# Designing a nanobody against BcsD

The target is BcsD, a cellulose biosynthesis protein from Nevskiaceae, and the sequence used may cover just one domain.

Target sequence: MEMQGVQEAEQFFERNRPRVTAVLPVLKAMATELLGHVGDEQLRALFHAAGVRLAEVYPVGKIERLGELEQAAREWLAINDWGWLKIEHHDDAVDFIHGDAPLEAWFGEAGLAWSSSLFEGLYATWIRQLGADDRLQLRQIRLTDRPARELRYRLTHESRFQ

Starting nanobody: QVQLQESGGGLVQPGGSLRLSCAASGRIYRIVRASWFRQAPGKEREFVAVAHWIFGLTFYADSVQGRFTVSRDDAKNTVYLQMNSLKPEDTAVYYCAIKIRGSTGQFEEYWGQGTQVTVSA

Predicted structure:
Amino acid sequence: MEMQGVQEAEQFFERNRPRVTAVLPVLKAMATELLGHVGDEQLRALFHAAGVRLAEVYPVGKIERLGELEQAAREWLAINDWGWLKIEHHDDAVDFIHGDAPLEAWFGEAGLAWSSSLFEGLYATWIRQLGADDRLQLRQIRLTDRPARELRYRLTHESRFQ
Amino acid sequence: QVQLQESGGGLVQPGGSLRLSCAASGRIYRIVRASWFRQAPGKEREFVAVAHWIFGLTFYADSVQGRFTVSRDDAKNTVYLQMNSLKPEDTAVYYCAIKIRGSTGQFEEYWGQGTQVTVSA
């Protein structure tokens, strides 16, 4: 029966929680090795591309409003322990604010600058799936009156980025 | 098959108002983006306004900011350009371009044939 399969999955997660945590030292070692081979700009491009592929594996489906995207993404991020999303509306932009992402735990403090492009690629691809054309872009930004570690991705017309 | 019908143009005195309509008929699930362009005689076509409704984002050319407003009526599959405080410089043929989402989730774009707006004393 289908109910037994769900119960077995829940028991699997309980038994394997320590094993998932043990993967973290391997991820850190791989990140250290990667930094020895490529620069920060190349790493940002790589993580952006990984985010694009992640959105292709986990598409947003038939979502009709931005609030539905916020809710679905928040649930999906929570299930994966990847933090949370808040969407802020402004007169000429929409900001995706991503909190409690485990990027520093995985890649160290220095790694936040390039690994955060993972979510840029993810969110940029999701807004394309919702019908954004090439003139409406999502890019990571930093606001001078906000903490330096804040992950903020702004959706607006391409001309508003300079 | 989708067809666009533009209306609402005409002759108006400076300071007056007009409301352009761009009505879409056919198999339309939802209008997701509307753009307005205009072309005055002897000039290049220029951007006027765009509304991206899923994202709640609307952008206007500087020359019309604060005077023109884009809106829609989903029940009628119609988009509007409300033009207030009209100036002789607003004289042009106005074109709408509408992006729709079809019943299977695909996006399609359609252009209207244009409607004349003339602002003269």

Residues are numbered sequentially along each chain, without an antibody numbering scheme. The site on the target combines hydrophobic helix and strand residues, including Ile127, Leu130, Leu136 and Leu155, with loops bearing Lys62, Glu64, Asp133 and Arg135. All structures here are models, so every effect on binding is a prediction, not a measurement.

Each design is compared with the parent sequence, the best one so far. Substitutions are always in the nanobody.

## 1. Phe55Ile

What happens when Phe55Ile removes an aromatic ring from CDR2? Predicted affinity is essentially unchanged, and the parent sequence stays. The ring reaches the target's Leu66, Ile127, Leu130, Ala132, Leu136 and Leu155, whereas isoleucine keeps only Ile127 and Ala132. A new backbone hydrogen bond from the binder's Ile54 to the target's Leu66 may offset the loss.

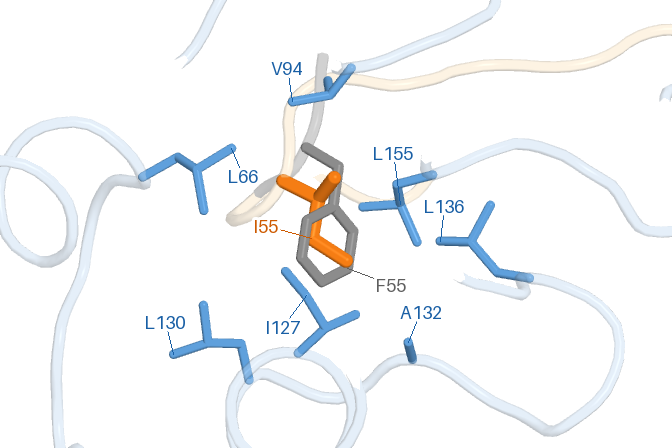
Phe55Ile near Ile127, Ala132 and Leu136, with the old side chain gray, the new one orange and target residues blue. Throughout, dashed lines are the polar contacts of just the one model drawn; the text goes by what most predictions agree on, which may be fewer bonds.

## 2. Phe55Ile and Arg101Ser

How does Phe55Ile fare alongside Arg101Ser in CDR3? The pair ranks about level with the parent sequence and is not kept. Ile55 now touches the target's Leu136 as well, while serine gives up arginine's hydrogen bond to the target's Ile63 backbone. That bond appears dispensable here.

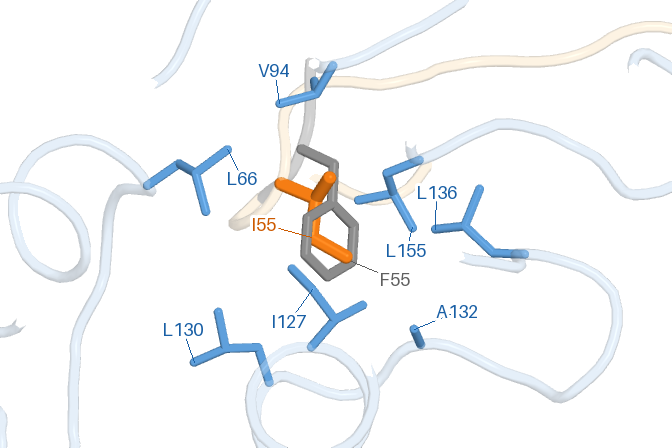
Phe55Ile beside the target's Ile127, Ala132 and Leu136.

## 3. Phe59Gly

What does Phe59Gly do in CDR2? It is predicted to impair binding, so phenylalanine stays. The ring lies against the target's Asp92, Leu136, Thr156, His157 and Arg160, while glycine only grazes His157. Leaving that broad surface uncovered probably explains the loss.

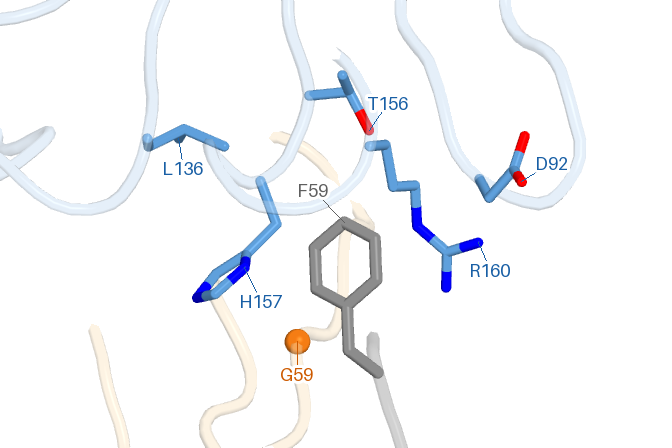
Phe59Gly with the target's Asp92, Leu136, Thr156, His157 and Arg160.

## 4. Ile54Met

Does Ile54Met, also in CDR2, make a difference? The calculation shows no clear preference, and isoleucine remains. Methionine preserves contact with the target's Glu64 and Leu130 and extends to Ile63 and Arg65. Either hydrophobic side chain seems adequate, despite methionine's longer reach.

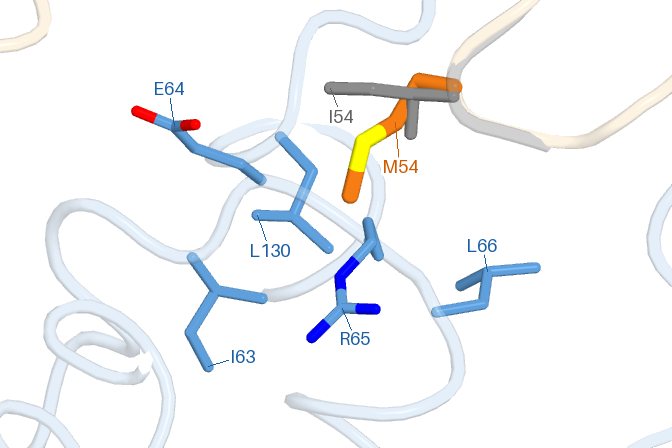
Ile54Met among the target's Ile63, Glu64, Arg65 and Leu130.

## 5. Gly56Glu

What follows when Gly56Glu adds an acidic side chain to CDR2? Predicted affinity increases, and this design becomes the parent sequence. Glycine has no stable contact, but Glu56 rests against the target's His89, and the backbones of both Glu56 and Phe55 hydrogen-bond to that histidine. The benefit may come from this anchoring more than from charge, and it arrives even though the binder's Tyr29 loses its hydrogen bond to the target's Glu64.

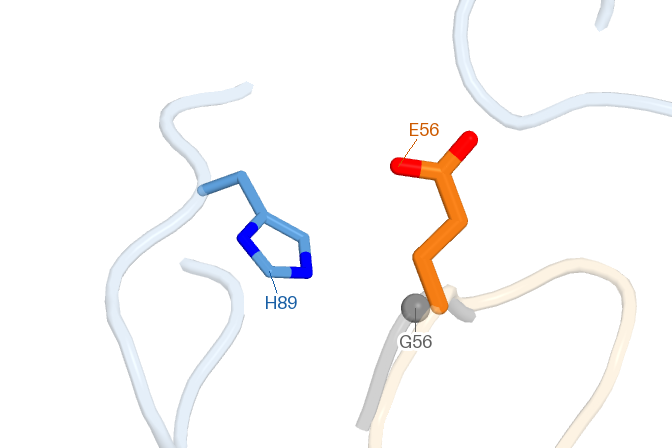
Gly56Glu next to the target's His89.

## 6. Tyr29Asp

How does the calculation treat Tyr29Asp in CDR1? The design ranks higher and is carried forward. Tyrosine now only brushes the target's Lys62, whereas aspartate forms a salt bridge with it, plausibly outweighing repulsion from the nearby Glu64. The binder's Arg101 also gains a salt bridge to Glu64 and a hydrogen bond to the Ile63 backbone, which may contribute.

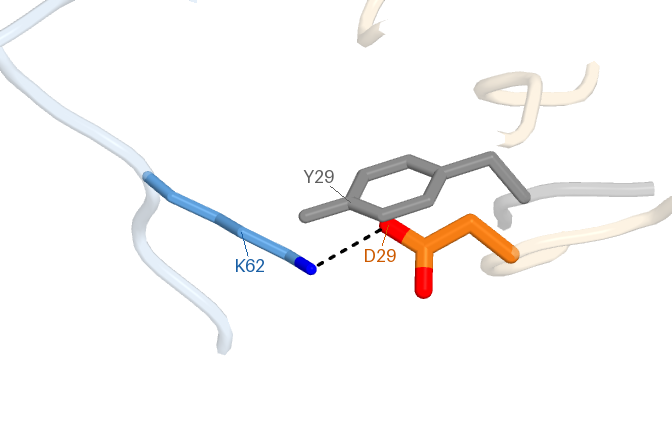
Tyr29Asp beside the target's Lys62.

## 7. Arg101Thr and Phe107Met

What comes of making Arg101Thr and Phe107Met together in CDR3? The pair is favored by the calculation, and both join the parent sequence. Threonine abandons arginine's bonds to the target's Ile63 and Glu64, but also removes a positive charge near Lys62. Met107 touches only the target's Leu130, where phenylalanine also met Gln129 and Gly131.

Nearby, the binder's Arg33 trades its Asp133 salt bridge for a hydrogen bond to the Gly131 backbone. His52 gains contact with the target's Ala132, and framework Phe47 with Arg135. This rearrangement may help, though this design alone cannot divide the credit.

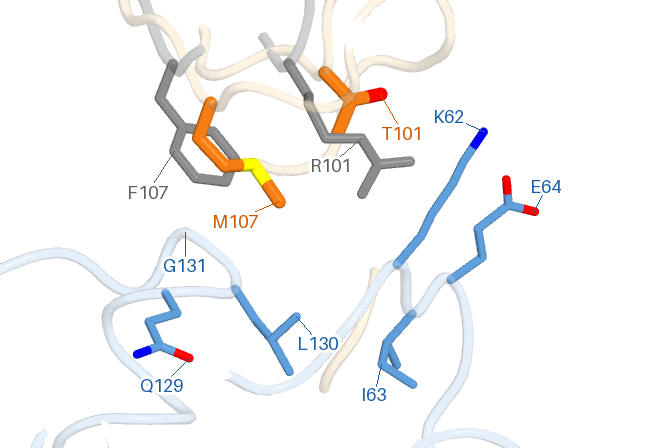
Arg101Thr and Phe107Met with the target's Lys62, Glu64, Leu130 and Gly131.

## 8. Arg33Glu and Met107Phe

What if Arg33Glu in CDR1 accompanies the reversion Met107Phe? Predicted affinity decreases, and neither is kept. Glu33 forms a salt bridge with the target's Arg135, but loses the Gly131 hydrogen bond and sits near the similarly charged Asp133. Phe107 regains the target's Gln129 and Gly131. Either substitution could be responsible.

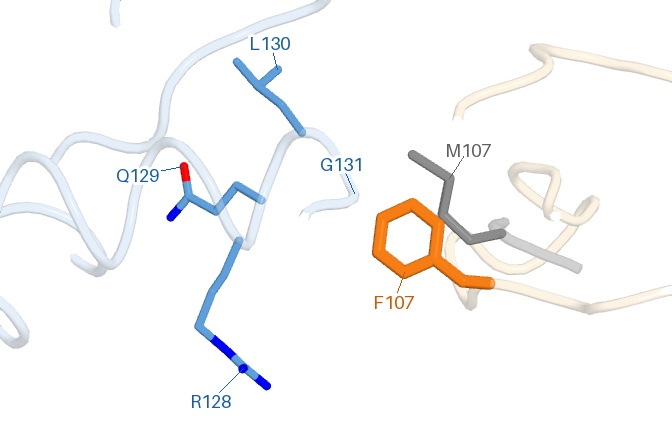
Met107Phe near the target's Gln129, Leu130 and Gly131, with the old binder overlaid on the new pose.

## 9. Met107Phe

And what does Met107Phe do alone? It ranks lower, so methionine stays. Although the ring touches more target residues, the Arg33 hydrogen bond to Gly131 disappears, as do the Phe47 contact with Arg135 and the His52 contact with Ala132. With Thr101 present, flexible methionine seems to let neighboring binder residues settle better.

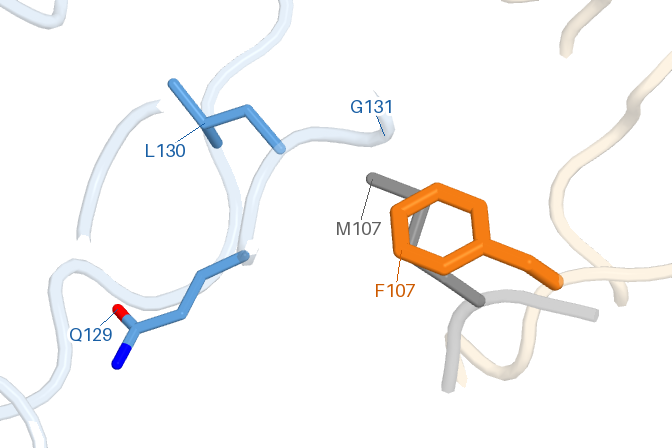
Met107Phe against the target's Gln129, Leu130 and Gly131.

## 10. His52Phe and Trp53Phe

How do His52Phe and Trp53Phe perform together in CDR2? They are disfavored by the calculation and set aside. Phe52 meets the target's Ala132, Asp133 and Leu136 just as histidine does, and neither residue at position 53 holds a steady contact. These contacts do not explain the decline.

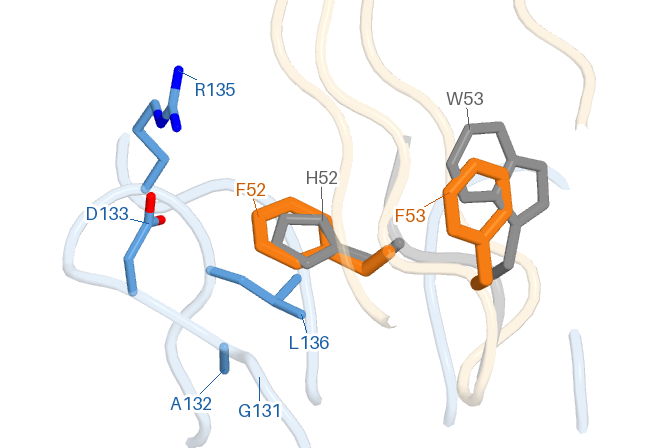
His52Phe and Trp53Phe near the target's Ala132, Asp133 and Leu136.

## 11. His52Phe

What is the effect of His52Phe by itself? Predicted affinity decreases sharply, and histidine is retained. The ring's partners are again unchanged, although the binder's Arg33 exchanges its Gly131 hydrogen bond for an Asp133 salt bridge. A smaller, polar ring may better suit the space beside the target's Asp133. Why the cost is greater without Trp53Phe is unclear.

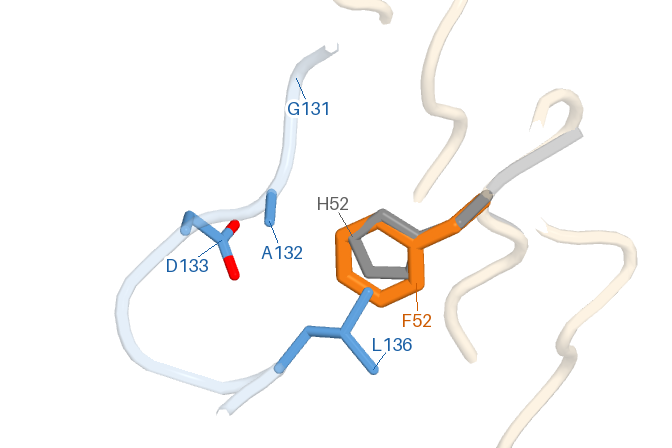
His52Phe with the target's Gly131, Ala132, Asp133 and Leu136.

## 12. Arg30Ser

Does Arg30Ser in CDR1 alter the picture? Predicted binding holds about steady, leaving the parent sequence in place. Arginine forms a salt bridge with the target's Glu64, which serine scarcely reaches. The bridge may be worth little because water competes for both charges, or a regained bond from the binder's Phe55 backbone to His89 may compensate.

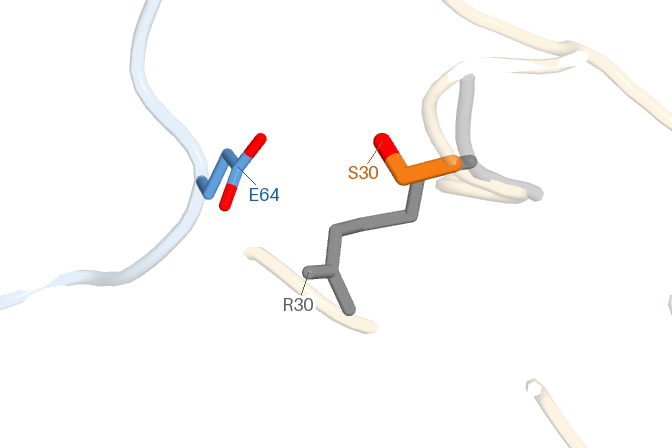
Arg30Ser beside the target's Glu64.

## 13. Arg33Glu

How does Arg33Glu behave alone? It is predicted to impair binding and is dropped. Glutamate replaces arginine's hydrogen bond to the target's Gly131 backbone with one to the Asp133 backbone, but brings two negative side chains close together. Repulsion is a likely cause, consistent with design 8.

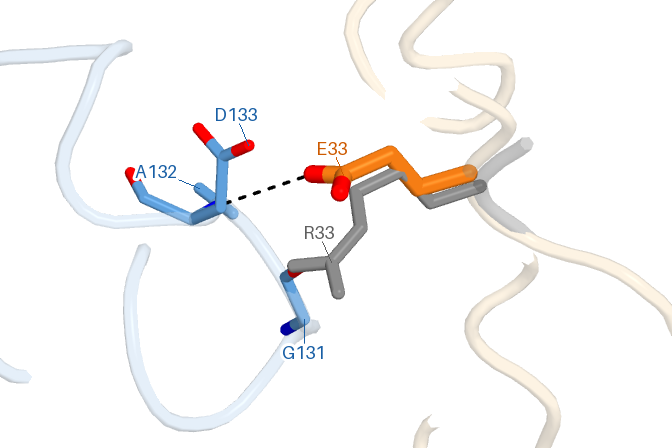
Arg33Glu near the target's Gly131, Ala132 and Asp133.

## 14. Arg33Glu and His52Phe

What happens when Arg33Glu and His52Phe are combined? The design ranks lower, and the parent sequence stands. Glu33 pairs with the target's Arg135 yet remains near Asp133, while Phe52 keeps only Leu136, losing Ala132 and Asp133. The binder's Ser35 and Val50 also reach Arg135, apparently without making up the difference.

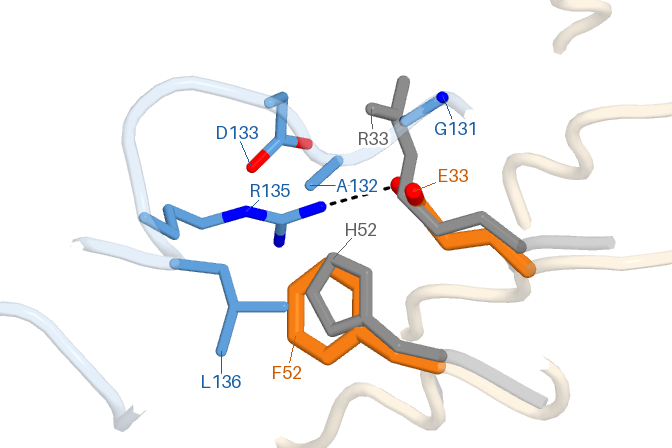
Arg33Glu and His52Phe with the target's Ala132, Asp133, Arg135 and Leu136.

## 15. Asp29Tyr and Arg30Ser

Where do Asp29Tyr and Arg30Ser together leave the design? It ranks about the same and is not adopted. The salt bridges to the target's Lys62 and Glu64 both vanish, but so does the repulsion between Asp29 and Glu64. The advantage of aspartate in design 6 may therefore depend on its neighbors, such as the Arg101 present there.

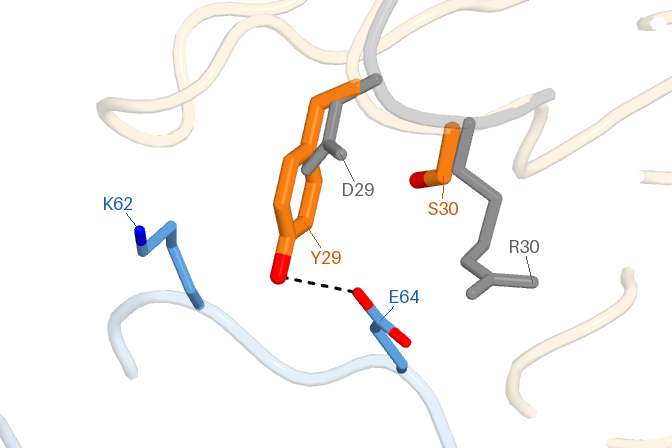
Asp29Tyr and Arg30Ser near the target's Lys62 and Glu64.

## 16. Ile54Asn

What does the polar substitution Ile54Asn bring? It is strongly disfavored by the calculation, so isoleucine stays. Asparagine hydrogen-bonds to the target's Leu130 backbone but gives up close packing with Ile63, Glu64 and Leu130. The binder's Asp29 also loses its salt bridge. Since methionine is tolerated, this position seems to need a hydrophobic side chain.

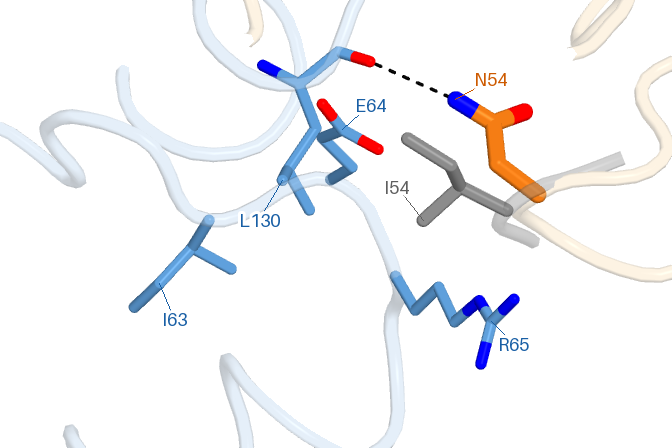
Ile54Asn among the target's Ile63, Glu64 and Leu130.

## 17. Asp29Lys and Leu57Phe

How does Asp29Lys fare with Leu57Phe in CDR2? The pair ranks far lower, and neither is retained. Lys29 faces the target's Lys62, turning attraction into repulsion. Phe57 keeps leucine's contacts with the target's Asp92, Val94 and Leu155, but exchanges Ala93 for Leu136. Charge, bulk or both could be responsible.

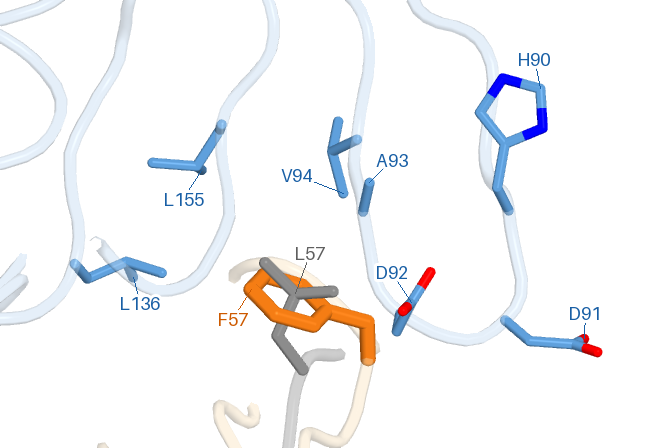
Leu57Phe beside the target's Asp92, Ala93, Val94, Leu136 and Leu155.

## What the predictions favor

The best overall is design 7, carrying Tyr29Asp, Gly56Glu, Arg101Thr and Phe107Met. It ranks far higher than the starting nanobody, and its interface is modeled with confidence.

Final nanobody: QVQLQESGGGLVQPGGSLRLSCAASGRIDRIVRASWFRQAPGKEREFVAVAHWIFELTFYADSVQGRFTVSRDDAKNTVYLQMNSLKPEDTAVYYCAIKITGSTGQMEEYWGQGTQVTVSA

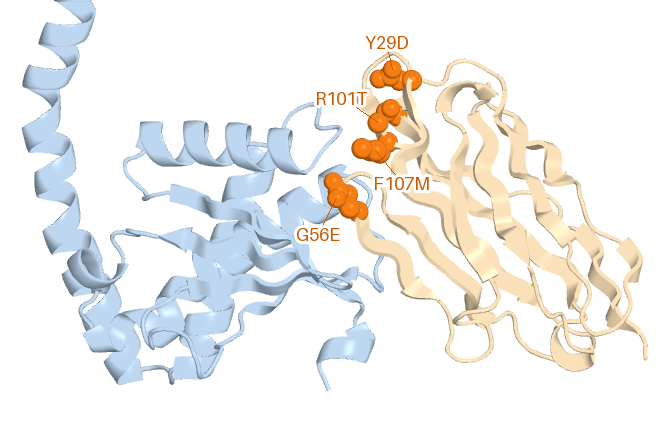
The final complex, with the target pale blue, the binder pale orange and side chains that differ from the start as orange spheres.

In these models, CDR2 carries much of the interface. The predictions favor isoleucine or methionine at binder position 54, hydrophobic residues at 55 and 57, and Phe59 covering the surface around the target's Leu136 and His157. They also favor His52 beside the target's Asp133 and Glu56 against His89.

Outside CDR2, the calculation prefers Arg33 by the target's Gly131 and Asp133, and Met107 on Leu130 in the presence of Thr101. Aspartate suits position 29, although the CDR1 salt bridges appear dispensable in the final design. The predictions argue against asparagine at 54, glycine at 59, phenylalanine at 52 or 107, glutamate at 33, and Lys29 combined with Phe57.